# Fitting a nanobody to a Mucor FHA domain

How can a small binder grip a surface where greasy side chains lie among charges and exposed backbone? That is the problem at this site on an FHA domain-containing protein from Mucor, where leucine and isoleucine sit on strands beside arginines, bordered by polar loops. The structures and binding effects described here may be plausible, but all are computed rather than measured.

Target sequence: MQRDTVIRFCILSNDILGEESPMVVDTIERELTPSTKIRLGRFTTITDENDIHLNSKVVSRRHAKVYVKKNKLLIMDTKSNFGTYVNGVRLAKKKQASLPRKLKSGDIVRIGKDFHGGVKENQRGVLMRIEIDPPASTAMMMTP

Starting nanobody: EVQLVESGGGLVQAGGSLRLSCVASGITVSIALLAWYRQPPGNERDWVATITPKGIVYADSVKGRFTVSRDNAKNTLYLQMNSLEPEDTATYYCWDIRNNIWGQGTLVTVSS

In silico complex, binder last:
Amino acid sequence: MQRDTVIRFCILSNDILGEESPMVVDTIERELTPSTKIRLGRFTTITDENDIHLNSKVVSRRHAKVYVKKNKLLIMDTKSNFGTYVNGVRLAKKKQASLPRKLKSGDIVRIGKDFHGGVKENQRGVLMRIEIDPPASTAMMMTP
Amino acid sequence: EVQLVESGGGLVQAGGSLRLSCVASGITVSIALLAWYRQPPGNERDWVATITPKGIVYADSVKGRFTVSRDNAKNTLYLQMNSLEPEDTATYYCWDIRNNIWGQGTLVTVSS
């Protein structure tokens, strides 16, 4: 094996309606192994269990997790207030725990939801493009 | 209100080329965060390309064969598809990622 397989969370700008163009503003990289578990949520000083911290009022302290199980890269919503979306589709329904969803390179994940309208500040979910690199070795990494 | 309308789909022989269009209203294509996706029959939507003002990222399966371009005067996003293969058969969608608005899609069928 010549190099490690990684997942990248490419965080996209929230300035869609302003003078600035949308762009990748941060990239968070983590190694993918059969034991990978990545928790996403808002930072807390006392009970913080997150591996990736997303600073937004619409992100729950325990929002979502990305993990490997049975050779599949999966994402689940962990009972967030405002939901987790993959390619525009919300994972969790009200009154039900989220089922795991397979996650692929190129998927767009939103943590939280956008609030439009109102008098002042629009609140926006954290929008991320997922990269898996190298893409072909995802199957090799996940196969026992 | 955001609307996206795809067109240009049709039947094409393997090895052929086709250009799809996505005409936008309610957003400005030159500064929007857009994507092309495709849905093969009986399958989930698959990512094709993500378009930002700074550049375009392609899925490995289409890199080198597909090219995205924009016509800012017509507020239109294009997908030029070359060297088409039967596995490229799908309904193709453009997506306004930020607003979560999808077009209605255009069907591309590649025959052998």

Numbering is sequential along each chain rather than by an antibody scheme, and CDR1 to CDR3 are the nanobody's variable loops. Every swap is in the nanobody. Each mutant is made from and compared with the reference, the best design so far, initially the starting nanobody.

## N100T

Asn100 in CDR3 rests against the target's Gly88 and hydrogen-bonds to its backbone. Can threonine take over?

The swap is predicted to be highly damaging, and no reliable binding pose emerges. Threonine's shorter, branched side chain may be unable to reach that backbone.

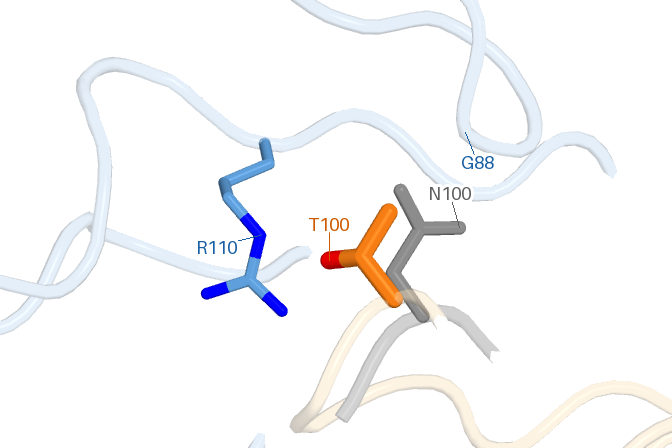
N100T near the target's Gly88 and Arg110, with the old side chain gray, the new one orange and target residues blue. These views use one predicted model apiece and draw its polar contacts as dashes; a bond that most other predictions lack is treated as absent in the text.

## P53T

Pro53 in CDR2 has no steady contact with the target. What does threonine do here?

This mutant is predicted to bind better and becomes the reference. Thr53 only grazes the target's Asp15, but the binder's Arg98 gains a salt bridge to Asp114, while its Lys54 leaves Met23. Removing the rigid proline may let the interface settle differently.

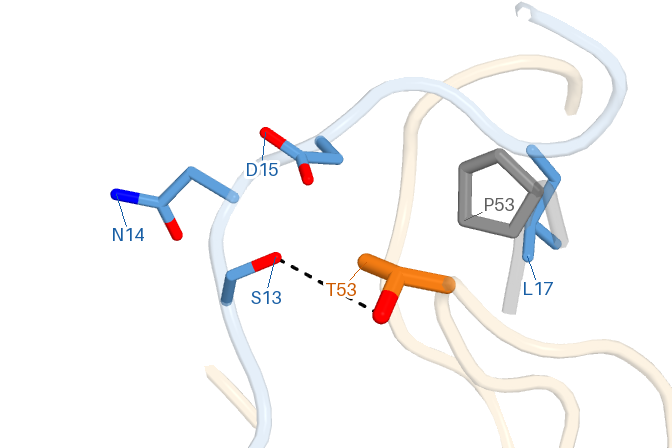
P53T near the target's Ser13, Asn14, Asp15 and Leu17.

## I97R

Ile97 in CDR3 lies against the target's Ile108 and Leu127. How does arginine fare there?

The predicted effect is strongly negative, with no dependable pose. A charge probably suits this greasy patch poorly, especially with the target's own arginines nearby.

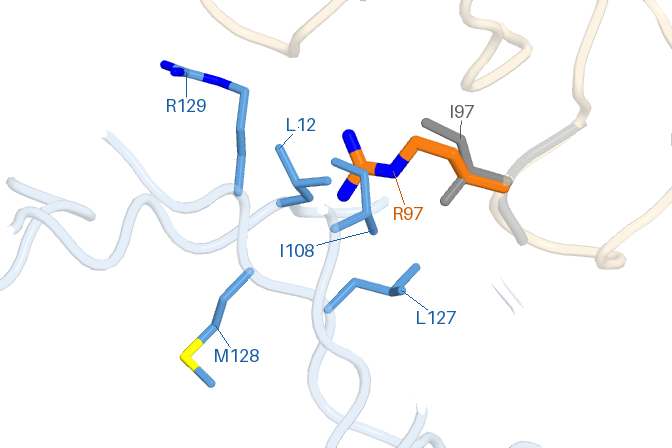
I97R near the target's Ile108, Leu127 and Arg129.

## T28I, V29F, T53P and V57Y

Thr28 and Val29 in CDR1 make no steady contact. In CDR2, Thr53 brushes the target's Asp15 and Val57 leans on Arg129. What follows from changing them together?

The mutant underperforms badly in silico. Ile28 and Phe29 find no partner, Tyr57 stays on Arg129, and Pro53 meets Met23. The binder's Arg98 loses its bridge to Asp114, which may reflect proline's return, though the swaps cannot be separated.

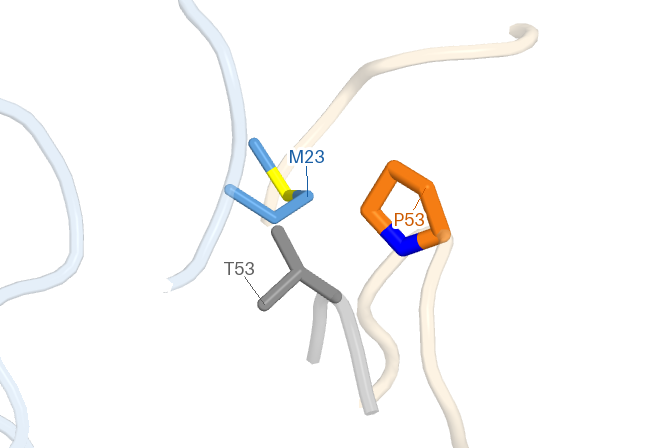
T53P beside the target's Met23.

## I31F, L33S, T50D and W95N

In CDR1, Ile31 has no steady partner and Leu33 skims the target's Leu12 and Leu127. Thr50 in CDR2 contacts Arg129, and Trp95 in CDR3 covers Asn87, Gly88 and Ile108. How does this mostly more polar set compare?

It is computed to be very unfavorable and yields no trustworthy pose. Losing tryptophan's broad face is one possible cause among several.

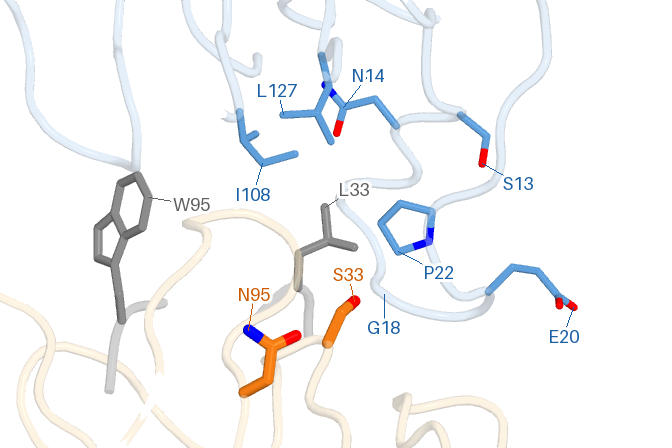
L33S and W95N with the target's Ser13, Pro22, Ile108 and Leu127.

## I31W

Ile31 in CDR1 does not consistently touch the target. What happens with tryptophan?

The mutant is predicted to bind much worse, and its placement is uncertain. No lost contact explains this, but the large ring may crowd the nearby target loop or distort CDR1.

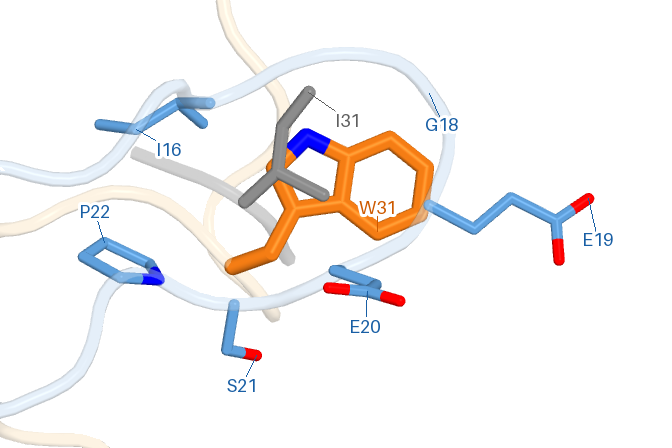
I31W near the target's loop from Ile16 to Pro22.

## L33N, T53W, K54Y and N100Q

Leu33 lightly touches the target's Leu12 and Leu127, Thr53 Asp15, and CDR2's Lys54 Val25 and Asp26. Asn100 bonds to the Gly88 backbone. What do new amides and aromatics bring?

The combination is predicted to be severely damaging, with no convincing pose. Bulk in CDR2 or an overlong amide at 100 could be responsible, but neither is tested alone.

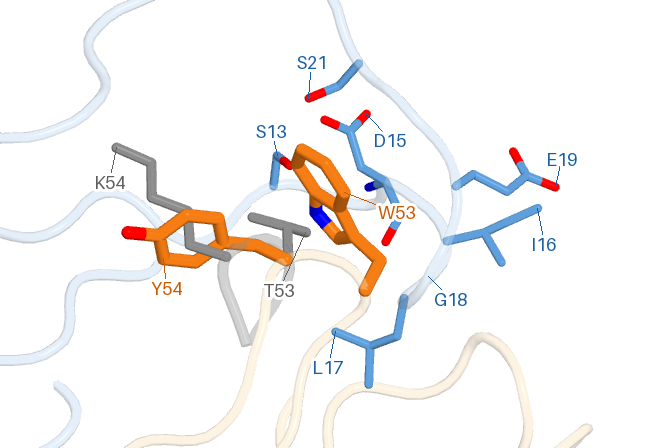
K54Y and T53W near the target's Asp15, Ile16 and Leu17.

## T28D, T52I, T53P and V57Y

Thr28 has no steady partner. In CDR2, Thr52 and Thr53 graze the target's Leu12 and Asp15 respectively, and Val57 meets Arg129. Which way does this set go?

Its predicted effect is sharply negative. Asp28 and Ile52 make no steady contact, Pro53 brushes Met23, and Tyr57 remains on Arg129. These small contact changes do not explain the loss, although proline is again a suspect.

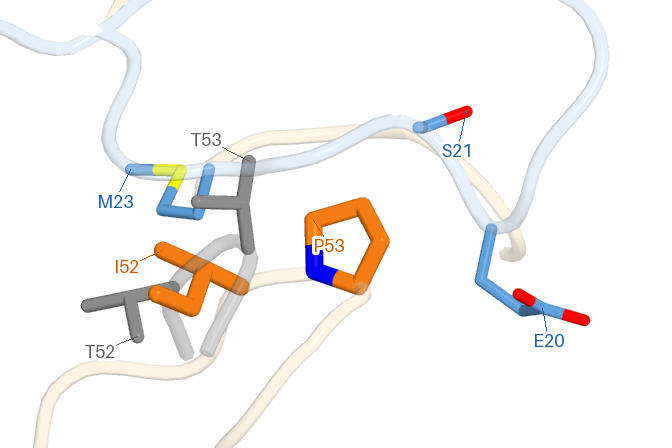
T53P and T52I near the target's Glu20, Ser21 and Met23.

## I31T, T50H, T53A and V57Y

Ile31 lacks a steady contact, Thr53 skims the target's Asp15, and both Thr50 and Val57 rest on Arg129. How does this combination fare?

It far outperforms the reference in silico and replaces it, carrying all these swaps forward. His50 lies on the target's Gly106 and Ile108 and hydrogen-bonds to Arg129, which Tyr57 also contacts. Ala53 nestles against Ile16 and Thr31 grazes it, while the binder's Ile97 gives up Ile108.

Histidine's flat, polar ring seems well suited to a place where grease meets charge, but no swap can take sole credit.

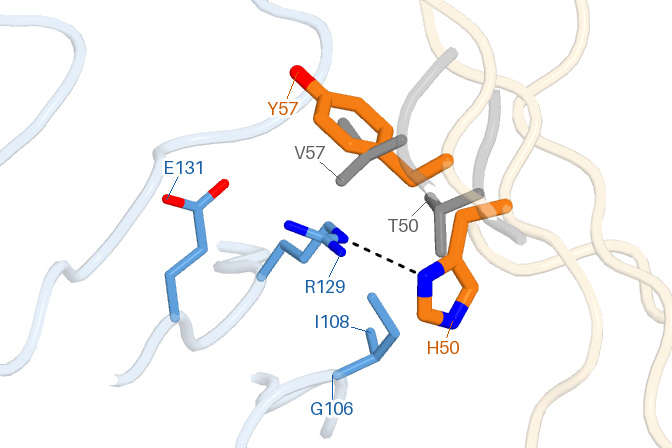
T50H and V57Y with the target's Gly106, Ile108, Arg129 and Glu131.

## T31I

Thr31 just reaches the target's Ile16. Does restoring isoleucine matter?

The swap is predicted to be tolerated, with essentially no change, so the reference keeps threonine. Ile31 sits more fully against Ile16 without evident benefit, suggesting that the preceding gain comes from the CDR2 swaps.

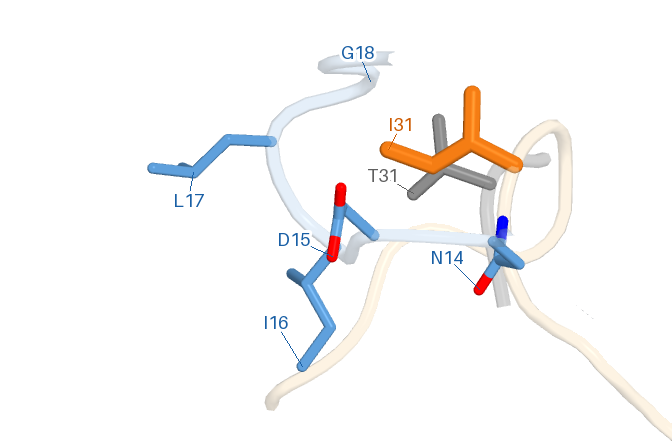
T31I near the target's Asp15, Ile16 and Leu17.

## R98D

Arg98 in CDR3 forms a salt bridge with the target's Asp114, bonds to the Gly125 backbone and makes a backbone hydrogen bond with Arg110. It also lies against Leu127 and the like-charged Arg124. What does reversing its charge do?

The reversal is computed to be highly unfavorable. Asp98 pairs with Arg124, touches Asn14 and keeps the Arg110 bond, but sits near the negative Asp114 and loses Gly125 and Leu127. The binder's Lys54 also loses a salt bridge to Asp26. A new charge pair apparently cannot replace arginine's reach and bonding.

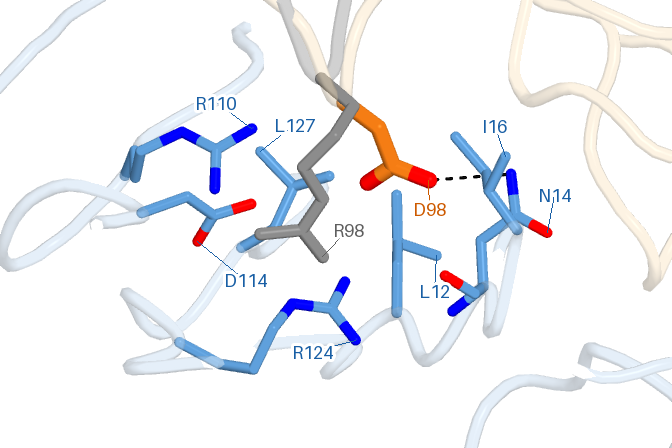
R98D among the target's Arg110, Asp114, Arg124 and Leu127.

## T31L, L33I, Y57V and R98K

Thr31 brushes the target's Ile16, Leu33 now contacts Ser13, Tyr57 lies on Arg129, and Arg98 pairs with Asp114. What follows when these change but the charge is kept?

The mutant is predicted to bind far worse. In a shifted pose, Leu31 grazes the target's Glu20 and Pro22, Ile33 meets Leu12 and Pro22, and Val57 scarcely reaches Arg129. Lys98 retains Leu127 but engages neither Asp114 nor Gly125. Positive charge alone may be insufficient, though the other swaps could contribute.

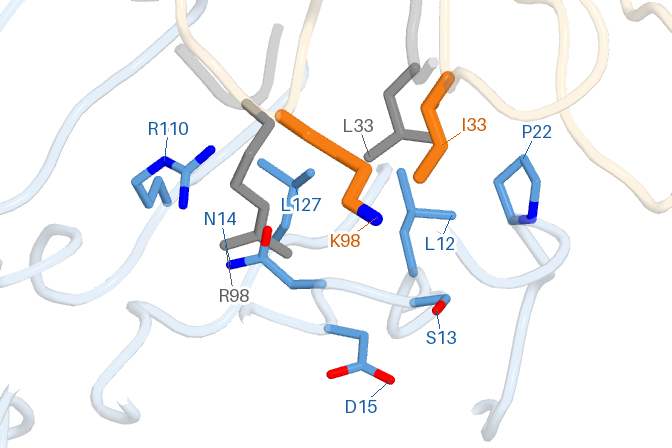
R98K and L33I near the target's Leu12, Pro22, Arg110 and Leu127.

## L33Y

Leu33 in CDR1 rests on the target's Ser13. How does tyrosine compare?

The predicted effect is negative. Tyr33 contacts Leu12 and Ser13 and bonds to the Ser13 backbone, but the binder's Lys54 trades its Asp26 salt bridge for a hydrogen bond to Thr27. The larger ring may nudge CDR2 out of place.

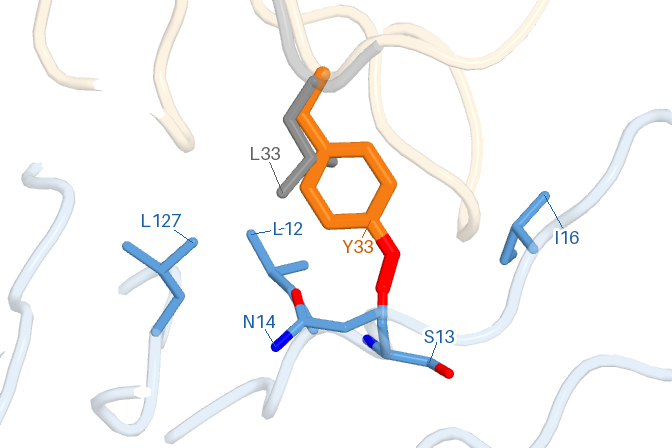
L33Y beside the target's Leu12, Ser13 and Leu127.

## A32T, L33R, R98Y and N100K

Ala32 in CDR1 has no steady partner, while Leu33 touches the target's Ser13, Arg98 pairs with Asp114, and Asn100 bonds to Gly88. What does redistributing positive charge achieve?

The mutant underperforms by a wide margin in silico and has no reliable pose. Removing the polar contacts at both 98 and 100 is a plausible but unisolated cause.

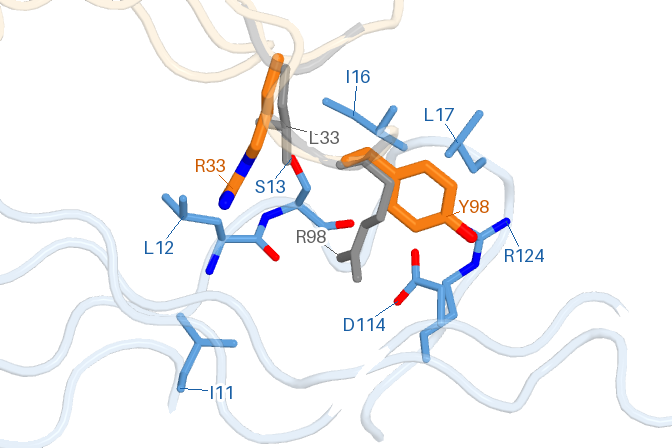
R98Y and L33R near the target's Leu12, Ser13, Asp114 and Arg124.

## T31V, L33Q, W95Q and R98Y

Thr31 skims the target's Ile16, Leu33 meets Ser13, Trp95 spans Asn87, Gly88 and Ile108, and Arg98 pairs with Asp114. How do these replacements fare?

They are predicted to be very damaging, leaving the pose unresolved. Glutamine probably cannot cover the surface that tryptophan does, although the other swaps may share the blame.

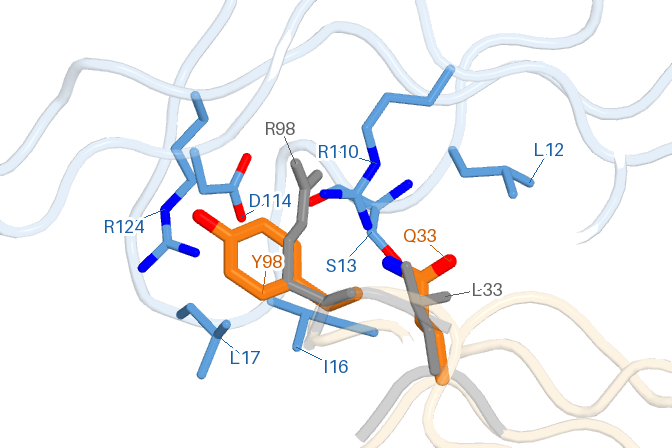
R98Y and L33Q with the target's Ser13, Arg110, Asp114 and Arg124.

## T31S, Y57R, R98L and N99Y

Thr31 grazes the target's Ile16 and Tyr57 contacts Arg129. In CDR3, Arg98 pairs with Asp114 and Asn99 brushes Arg110. What happens when the arginine moves to CDR2?

This set is computed to be strongly unfavorable, and the pose shifts. Arg57 pairs with the target's Glu131 but lies against the like-charged Arg129. Tyr99 reaches Leu17, and Ser31 skims Ile16 and Pro22. Leu98 keeps only the backbone bond to Arg110, and the Lys54 bridge to Asp26 disappears. Those losses likely outweigh the additions.

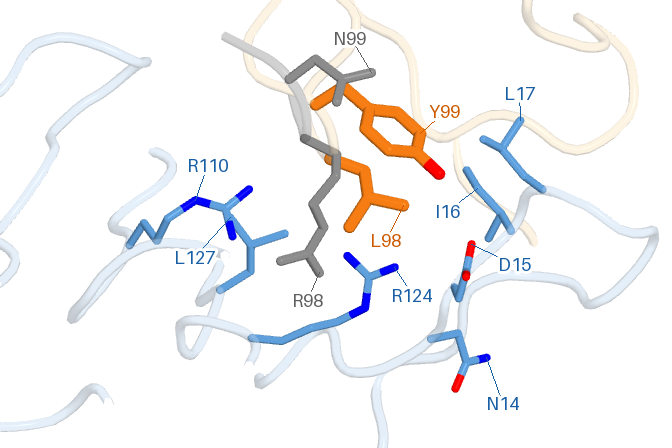
R98L and N99Y near the target's Leu17, Arg110, Arg124 and Leu127.

## L33F, A53N, Y57I and R98Y

Leu33 contacts the target's Ser13, Ala53 Ile16 and Tyr57 Arg129, while Arg98 pairs with Asp114. How do aromatics at 33 and 98 do in this company?

The mutant is predicted to bind worse. The pose moves, with Phe33 and Tyr98 both on the target's Pro22 and Leu127, and Tyr98 bonding to the Ser13 backbone. Asn53 grazes Pro22 and Met23, and Ile57 stays on Arg129. The binder's Glu44 gains a salt bridge to Arg101, but its Asp46 nears the like-charged Asp107, and the bridges to Asp114 and Asp26 vanish. The new packing may only partly compensate.

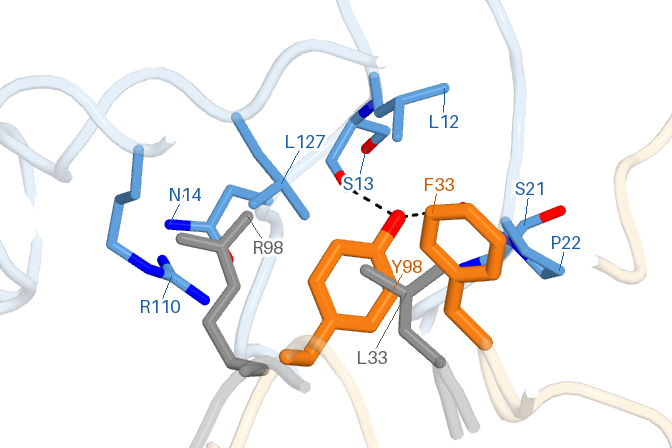
R98Y and L33F among the target's Leu12, Ser13, Pro22 and Leu127.

## T31I, H50T, T52I and A53P

Thr31 and Ala53 touch the target's Ile16, Thr52 rests on Leu12, and His50 engages Gly106, Ile108 and Arg129. What do these replacements do?

The predicted effect is heavily negative. In the altered pose, Thr50 has no steady contact, Ile52 stays on Leu12, and Ile31 and Pro53 move toward Met23. The binder's Arg98 picks up the Ser13 backbone but loses Asp114 and Gly125, and its Lys54 loses Asp26. Since T31I alone is neutral, the CDR2 swaps are the likelier cause.

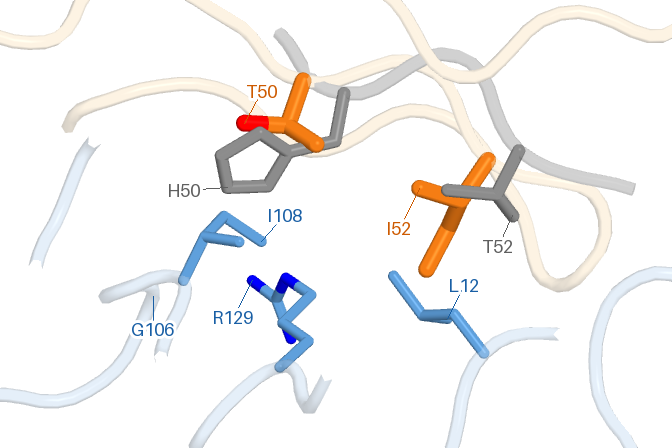
H50T and T52I with the target's Leu12, Gly106, Ile108 and Arg129.

## What the target asks of a binder

The best design differs from the start by I31T, T50H, P53A and V57Y. It is predicted to bind far better, with a confidently modelled interface.

Final nanobody: EVQLVESGGGLVQAGGSLRLSCVASGITVSTALLAWYRQPPGNERDWVAHITAKGIYYADSVKGRFTVSRDNAKNTLYLQMNSLEPEDTATYYCWDIRNNIWGQGTLVTVSS

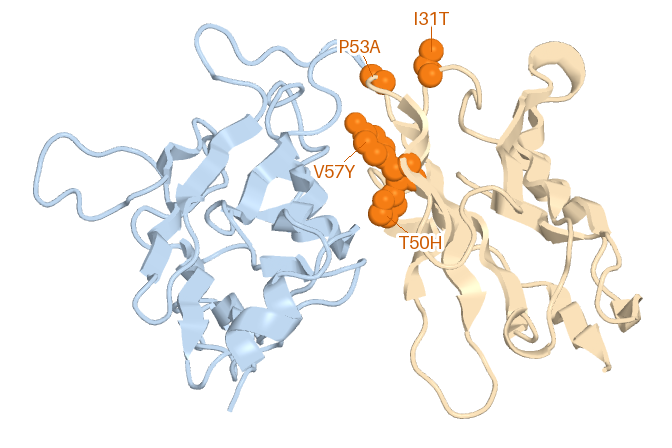
The final complex, with the target pale blue, the binder pale orange and side chains that differ from the start as orange spheres.

The predictions favor keeping CDR3 intact: hydrophobic Ile97 against the target's Leu127, Arg98 reaching Asp114 and the Gly125 backbone, and Asn100 bonding to Gly88. Trp95 covers Asn87, Gly88 and Ile108, though it is never swapped alone.

In CDR2 they favor a polar ring, His50, by the target's Ile108 and Arg129, together with a small Ala53 on Ile16 and Tyr57 on Arg129, as a set. The binder's Lys54 pairs with Asp26. Its framework residues Tyr37, Asp46 and Trp47, all untested, meet Asn87, Lys104 and Gly106 respectively. In CDR1, leucine suits position 33, and either threonine or isoleucine suits 31.

The predictions disfavor tryptophan at 31, tyrosine at 33, proline at 53, arginine at 97, aspartate at 98 and threonine at 100. They also caution against gaining a local contact at the expense of the salt bridges to the target's Asp114 and Asp26.